Interviewer: The target is a bacterial acylphosphatase: MLKQVHLYIKGDVIGVGFRAWTKIQAKIIGVTGWVKNVHIHEDIYGTGGGVEAQIQGEEEKVKQIIELIKNGPPVSHVSGVQIFWQEPKEIFDEFKIVK

The starting nanobody, numbered sequentially along its chain, is: EVQLVESGGGLVQPGGSLRLSCAASGRNLDVSPQAWYRQAPGKGRELVAGILMSPGKSYADSVKGRFTISRDNAKNTLYLQMNSLRPEDTAVYYCVAPGMIAYPVARGQDGSKNYWGQGTLVTVSS

Co-folded model of the target and the binder:
Amino acid sequence: MLKQVHLYIKGDVIGVGFRAWTKIQAKIIGVTGWVKNVHIHEDIYGTGGGVEAQIQGEEEKVKQIIELIKNGPPVSHVSGVQIFWQEPKEIFDEFKIVK
Amino acid sequence: EVQLVESGGGLVQPGGSLRLSCAASGRNLDVSPQAWYRQAPGKGRELVAGILMSPGKSYADSVKGRFTISRDNAKNTLYLQMNSLRPEDTAVYYCVAPGMIAYPVARGQDGSKNYWGQGTLVTVSS
């Protein structure tokens, strides 16, 4: 059964290759969706912003990439992740980096 | 951890209005997604309205134009304004917030499911 999650990622996660790394992990695991940088609410995401993603796939694969994202790529420092499970409205057929 | 408490449910006539509140405690949700779900007798839970920070608000087709979701960040409270109520809106309404993992990981943090309130009953009947 297709599952979807909306992720809100806080930490030192901007300018460290987070989006590109996420796309690589998504391709390896076999999930679709998107990832983007968010540069608002500095007091919540920290100086420099945060990362937002929507990920769609089999439940175990979605859980798998969430575990990877908790750590992020080597240069990053993830300090928190909000994880909102939701019902898919549209089917994503690839994983994209957005703006 | 976050705790969610819904209020404002009750008995109302068709065509009437109610405003539901969801008070959050234990964590500030001002930049978090939140949603209202409902469960009618004998049916599954369905999304009614949601606030996602990017993009904005979304609504189930059955409630568009009648319900409005909003949030008062100073009070850490989510609202659902329900107008032009119909008998089919009768349900238990739930407030829902995301799972959160913050470092260092505290006991009871669980990112595998959303957090749900206890629900508030709305009955629309003559």
């Amino acid at each position: 059964m297709l599952k979807q999650v909306h992720l809100y990622i806080k930490g030192d996660v901007i300018g460290v290759g987070f989006r590109a790394w996420t796309k690589i992990q998504a391709k390896i695991i076999g999930v679709t969706g998107w990832v983007k940088n968010v540069h608002i609410h500095e007091d919540i995401y920290g100086t420099g912003g945060g990362v937002e993603a929507q990920i769609q796939g089999e439940e175990e694969k979605v859980k798998q990439i969430i575990e990877l994202i908790k750590n992020g790529p080597p240069v990053s420092h993830v300090s928190g992740v909000q994880i909102f499970w939701q019902e898919p409205k549209e089917i994503f057929d690839e994983f994209k980096i957005v703006k | 951890e976050v705790q969610l408490v819904e209020s404002g449910g009750g008995l109302v006539q068709p065509g009437g209005s109610l405003r539901l509140s969801c008070a959050a405690s234990g964590r500030n949700l001002d930049v978090s997604p939140q949603a209202w779900y409902r469960q009618a007798p004998g049916k599954g839970r369905e999304l009614v309205a949601g606030i996602l920070m990017s993009p904005g608000k979304s609504y189930a087709d059955s409630v568009k134009g009648r319900f409005t979701i909003s949030r008062d960040n100073a009070k850490n409270t989510l609202y659902l304004q329900m107008n032009s109520l119909r008998p089919e809106d009768t349900a238990v309404y739930y407030c829902v917030a995301p799972g959160m993992i913050a470092y260092p990981v505290a006991r009871g943090q669980d990112g595998s499911k959303n957090y749900w309130g206890q629900g508030t009953l709305v009955t629309v009947s003559s």

Designer: All structures and binding changes here are computational predictions, not laboratory measurements.

Interviewer: What does S112L in the binder's CDR3 do?

Designer: It is predicted to stabilize the complex, and it becomes the reference, the design that subsequent substitutions build on. Leucine keeps serine's backbone hydrogen bond to target W85 and adds packing against target K63, although binder G111 loses its own backbone bond to W85. A lysine has a long hydrocarbon stem, which plausibly gives leucine a nonpolar surface to rest on.

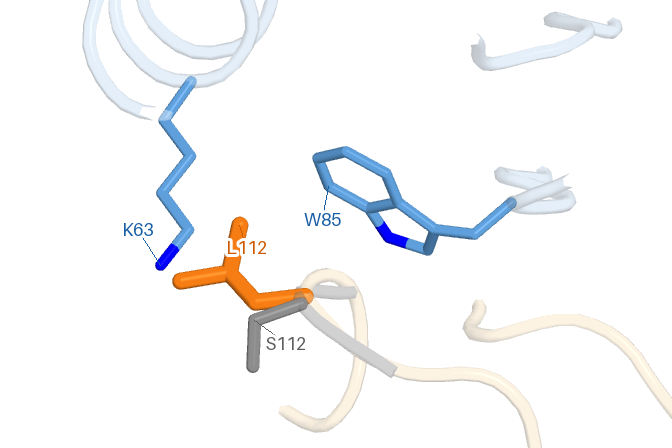
S112L is shown with the old side chain in gray, the new one in orange, and target K63 and W85 in blue. Only one of the repeated predictions is pictured each time, with dashes for its possible hydrogen bonds; the text goes by what most predictions agree on, which may be fewer bonds.

Interviewer: What about P98K/Q109G, also in CDR3?

Designer: That variant is predicted to bind far more weakly, so the reference stays. Binder P98 lies against target F84, while binder Q109 has no stable contact. The variant cannot be placed reliably on the target. Trading a rigid, nonpolar ring for a flexible, charged chain may be costly, but this round cannot separate the substitutions.

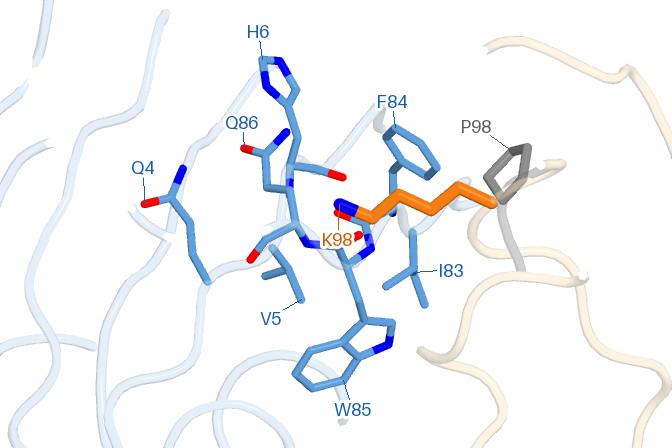
P98K is overlaid on the reference pose near target I83, F84 and W85.

Interviewer: And L112K in the binder?

Designer: It is predicted to destabilize the complex severely and is dropped. Leucine's contacts with target K63 and W85 give way to an uncertain pose. A likely reason is that lysine brings a positive charge next to the positive K63.

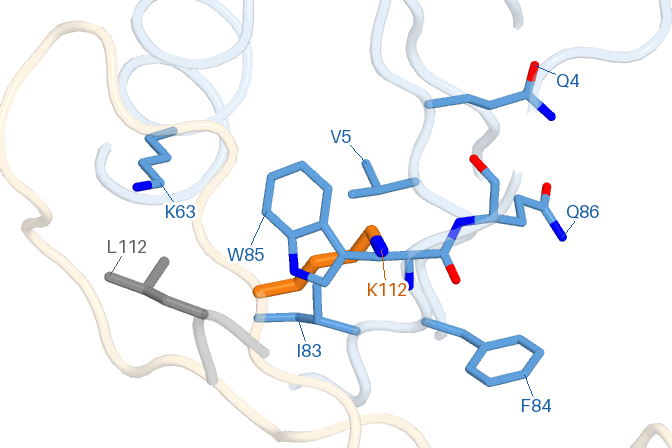
L112K is overlaid on the reference pose beside target K63 and W85.

Interviewer: How does A97M/L112Y in CDR3 fare?

Designer: Predicted binding is essentially unchanged, and the reference stands. Binder residue 97 only grazes target F84, as alanine or methionine. Tyrosine retains the packing on target K63 and hydrogen bonds to target E67, but lacks leucine's backbone bond to target W85. Meanwhile binder G111 regains its bond to W85, and binder P98 meets target I83. These gains and losses may roughly cancel.

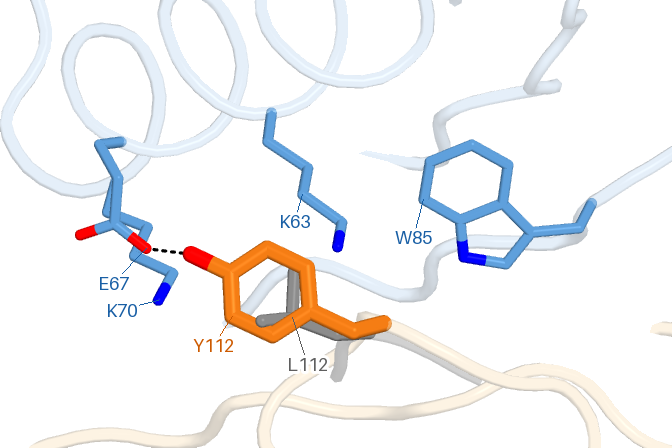
L112Y appears with target K63, E67, K70 and W85.

Interviewer: What happens with G99V/N114D in the same loop?

Designer: Much weaker binding is predicted, and neither is kept. Binder G99 forms a backbone-to-backbone hydrogen bond with I83 in a target strand. Binder N114 rests against target F84 and W85 and bonds to the W85 backbone. The variant has no dependable pose. Valine may crowd the backbone pairing, and aspartate replaces a hydrogen-bond donor with a charge beside aromatic rings. Either could be responsible.

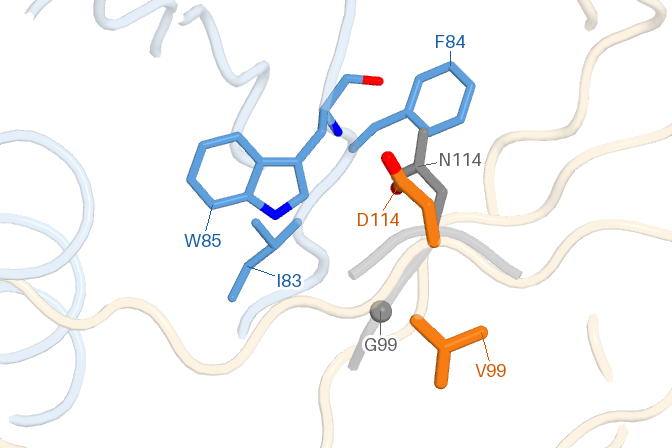
G99V/N114D is superimposed on the reference pose with target I83, F84 and W85.

Interviewer: What does D30A do in CDR1?

Designer: The variant is predicted to bind more tightly, so the reference now carries D30A/S112L. The binder's aspartate only brushes target D43, and alanine makes no lasting contact. My inference is that removing a negative charge near another relieves repulsion, which can help without adding any contact.

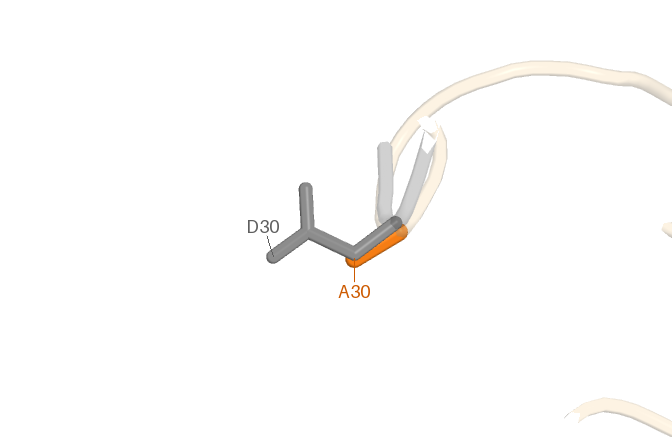
D30A is shown with no target residue close enough to be drawn.

Interviewer: And P55Y in CDR2?

Designer: It is predicted to destabilize the complex, so proline stays. Proline has no consistent target contact, whereas tyrosine lies against target H6 and W34. However, binder L52 loses a backbone hydrogen bond that it makes to target Y8 in the reference. Proline restricts the backbone, and the loop shape it supports may be worth more than the added aromatic packing.

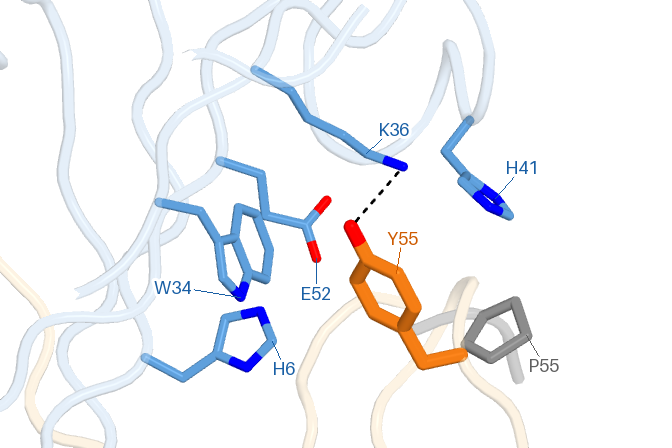
P55Y appears with target H6, W34, K36, H41 and E52.

Interviewer: Back in CDR3, what comes of G111R/L112F?

Designer: The pair is predicted to stabilize the complex, and both join the reference. Binder L112 at this point touches target K63 and I66. Phenylalanine keeps these, extends to target E67 and I83, and preserves the backbone bond to target W85. At binder 111, glycine skims target I83 and W85, and arginine skims only I83. Binder M100 loses its packing on target Q82. The broader ring contact might explain the gain, but arginine could also contribute.

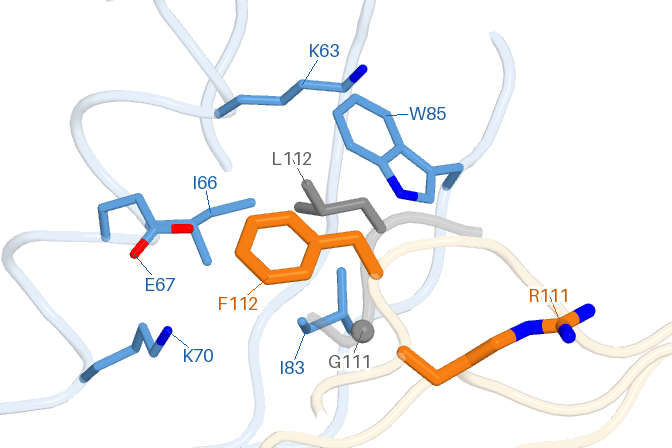
G111R/L112F is shown among target K63, I66, E67, K70, I83 and W85.

Interviewer: How about L52M in CDR2?

Designer: Weaker binding is predicted, and leucine is retained. Both residues make only glancing contact with target Y8. Elsewhere, binder R111 gains a backbone bond to target W85, and binder F112 gains packing on it, so the contacts do not explain the loss.

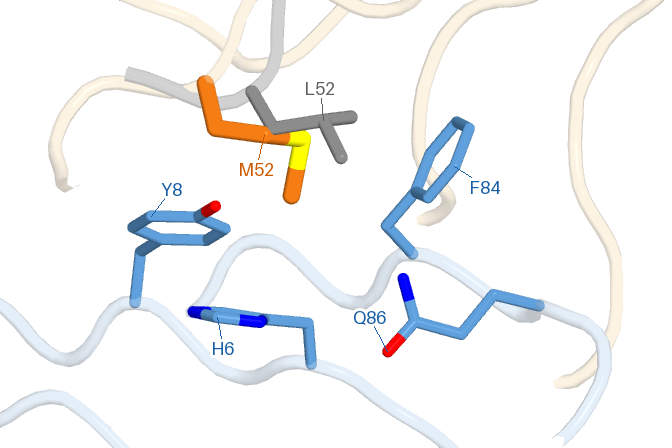
L52M appears with target H6, Y8, F84 and Q86.

Interviewer: What about R27K/F112L, spanning CDR1 and CDR3?

Designer: This variant is predicted to bind more tightly and becomes the reference. Neither arginine nor lysine at binder 27 holds a target contact. Returning to leucine preserves the backbone bond to target W85 but gives up packing on target K63, I66, E67 and I83. Binder P98 gains contact with I83, while binder V31 loses a backbone bond to target Q82. The contacts offer no clear explanation, and neither substitution can take sole credit. It does caution against attributing the earlier gain to phenylalanine.

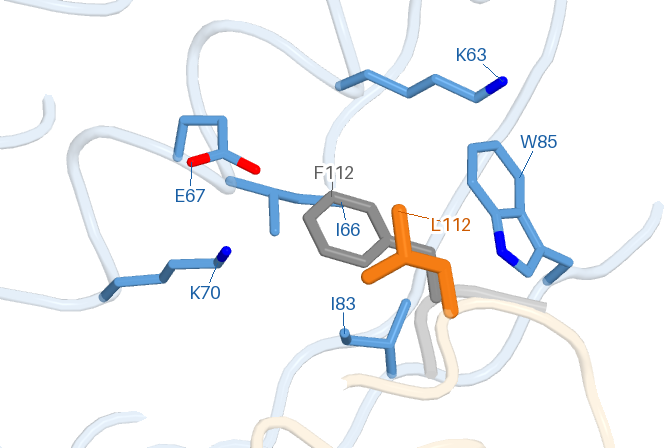
F112L is shown among target K63, I66, E67, K70, I83 and W85.

Interviewer: What does the binder's P98K do by itself?

Designer: It is predicted to destabilize the complex greatly and is set aside. Proline sits against target Q82, I83 and F84, while the lysine variant has no well-defined placement. So P98K is damaging in the predictions even without Q109G. Proline probably both fits this strand surface and steadies the neighboring binder G99 for backbone pairing.

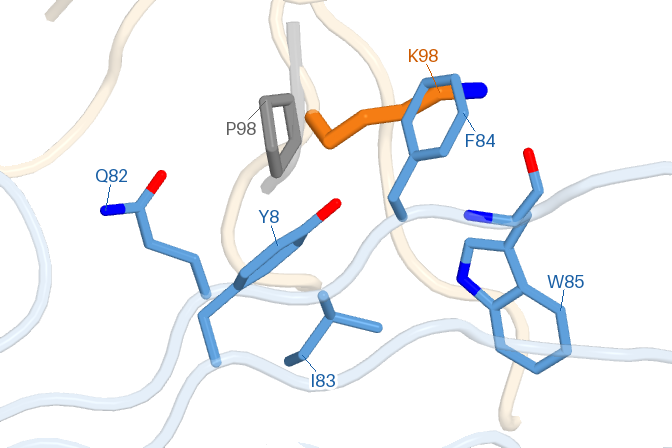
P98K is overlaid on the reference pose near target Y8, Q82, I83 and F84.

Interviewer: And M53K in CDR2?

Designer: The prediction is for far weaker binding, so methionine remains. In the reference it lies against target F84, and with lysine no trustworthy pose emerges. Both side chains are long and flexible, which suggests that the trouble is lysine's charge in a nonpolar contact.

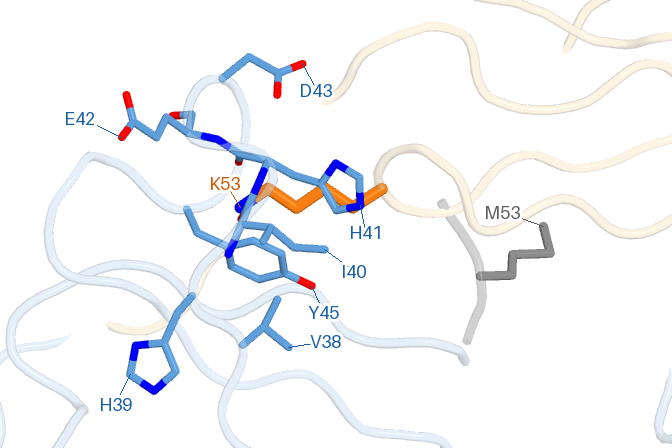
M53K is superimposed on the reference pose near target H41, D43 and Y45.

Interviewer: How does M53R/Y103P, in CDR2 and CDR3, turn out?

Designer: It is predicted to destabilize the complex sharply, leaving the reference as it is. Binder M53 contacts target F84, while binder Y103 covers target V78 through V81 and hydrogen bonds to the backbone of target K70. The variant's own contacts are uncertain. Arginine again puts a charge at 53, and proline removes the aromatic ring and its hydroxyl while constraining the backbone. Both are plausible causes.

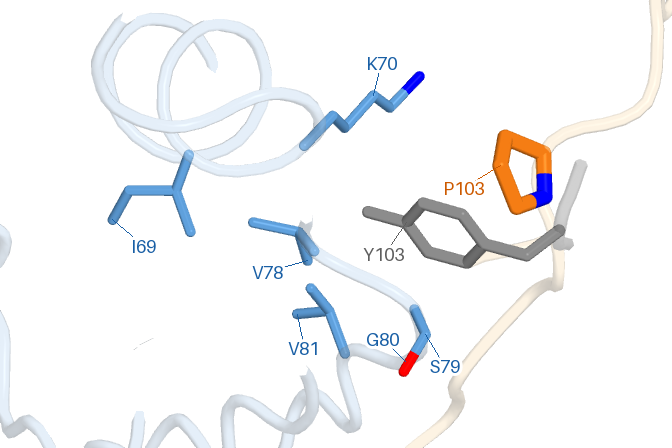
Y103P is overlaid on the reference pose with target K70 and V78 through V81.

Interviewer: What does G99V/N114D do in the current reference?

Designer: Once more it is predicted to bind much more weakly and is discarded. The reference still pairs binder G99 with target I83, and binder N114 with target F84 and W85, and the variant again lacks a reliable pose. The substitutions adopted in between apparently do not compensate for disturbing this region.

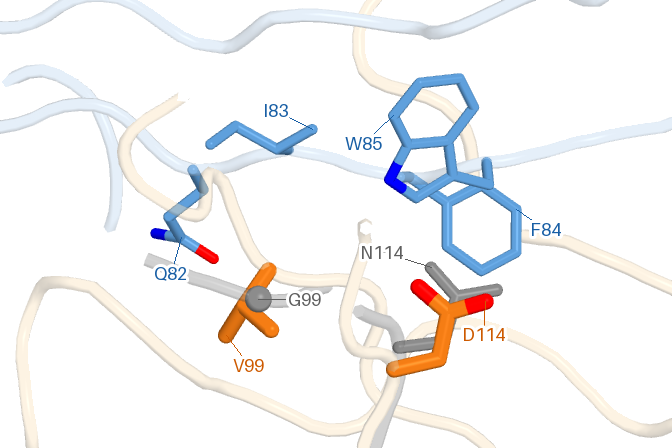
G99V/N114D is superimposed on the reference pose along target Q82 through W85.

Interviewer: What about A97I/G99W in CDR3?

Designer: A large destabilization is predicted, so neither carries forward. Binder A97 lightly touches target F84, and binder G99 bonds to the backbone of target I83. No pose for the variant is convincing. Tryptophan may obstruct the close approach that glycine permits, as valine might, though position 99 never changes alone.

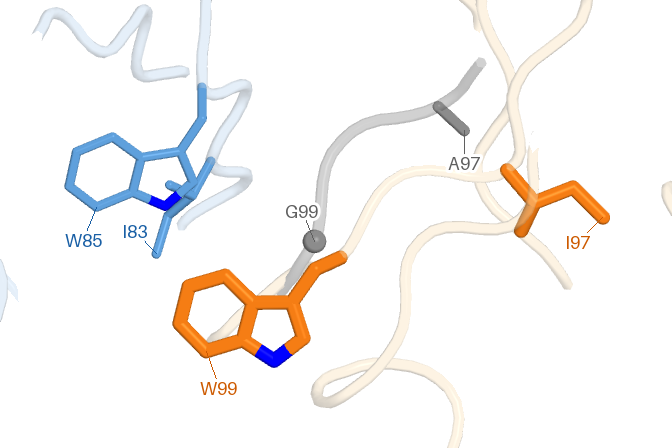
A97I/G99W appears with target I83 and W85.

Interviewer: And A97Y/P98W in that stretch?

Designer: That pair is predicted to bind far more weakly, and the reference holds. Alanine's slight contact with target F84 and proline's packing along target Q82 through F84 are replaced by an unresolved arrangement. Adjacent bulky rings may not fit here, and losing proline may loosen the loop.

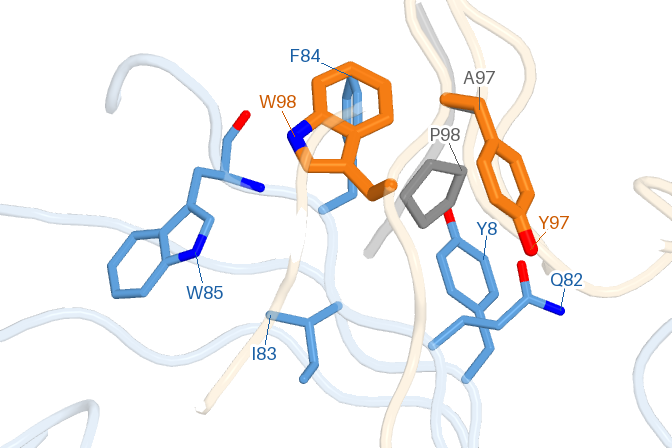
A97Y/P98W is overlaid on the reference pose near target Y8 and Q82 through W85.

Interviewer: Which design ranks best overall?

Designer: The one carrying R27K/D30A/G111R/S112L, which is predicted to bind far more tightly than the start, with a confidently modelled interface.

Its sequence is: EVQLVESGGGLVQPGGSLRLSCAASGKNLAVSPQAWYRQAPGKGRELVAGILMSPGKSYADSVKGRFTISRDNAKNTLYLQMNSLRPEDTAVYYCVAPGMIAYPVARGQDRLKNYWGQGTLVTVSS

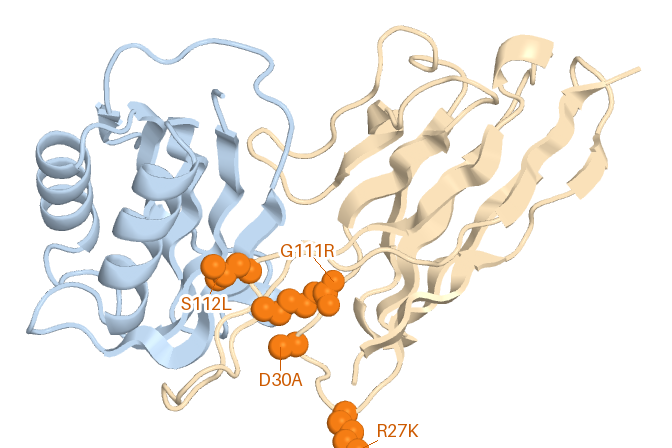
The whole final complex shows the target in pale blue, the binder in pale orange, and side chains that differ from the start as orange spheres.

Interviewer: What does this target want from a binder?

Designer: The predictions favor a CDR3 that runs along the target strand from V78 to W85. Binder G99 and I101 pair with the backbones of target I83 and V81, flanked by aromatic Y103 and the neutral amide of N114 on the binder. Target F84 is surrounded by nonpolar binder residues A35, M53, V96 and P98. Polar contacts, untested by substitution, complete the interface, including salt bridges from binder R71 to target D43 and from binder D110 to target K70.

On the binder, they favor an uncharged, hydrophobic side chain at 112, where leucine serves and aromatic rings seem tolerated. They prefer alanine to aspartate at 30, and retain leucine at 52, methionine at 53 and proline at 55 and 98. They disfavor lysine at 53, 98 or 112. From paired substitutions only, they also caution against bulk across 97 to 99, arginine at 53, proline at 103 and aspartate at 114. Preserving backbone pairing and avoiding misplaced charge appear to matter more to predicted binding than simply adding contacts.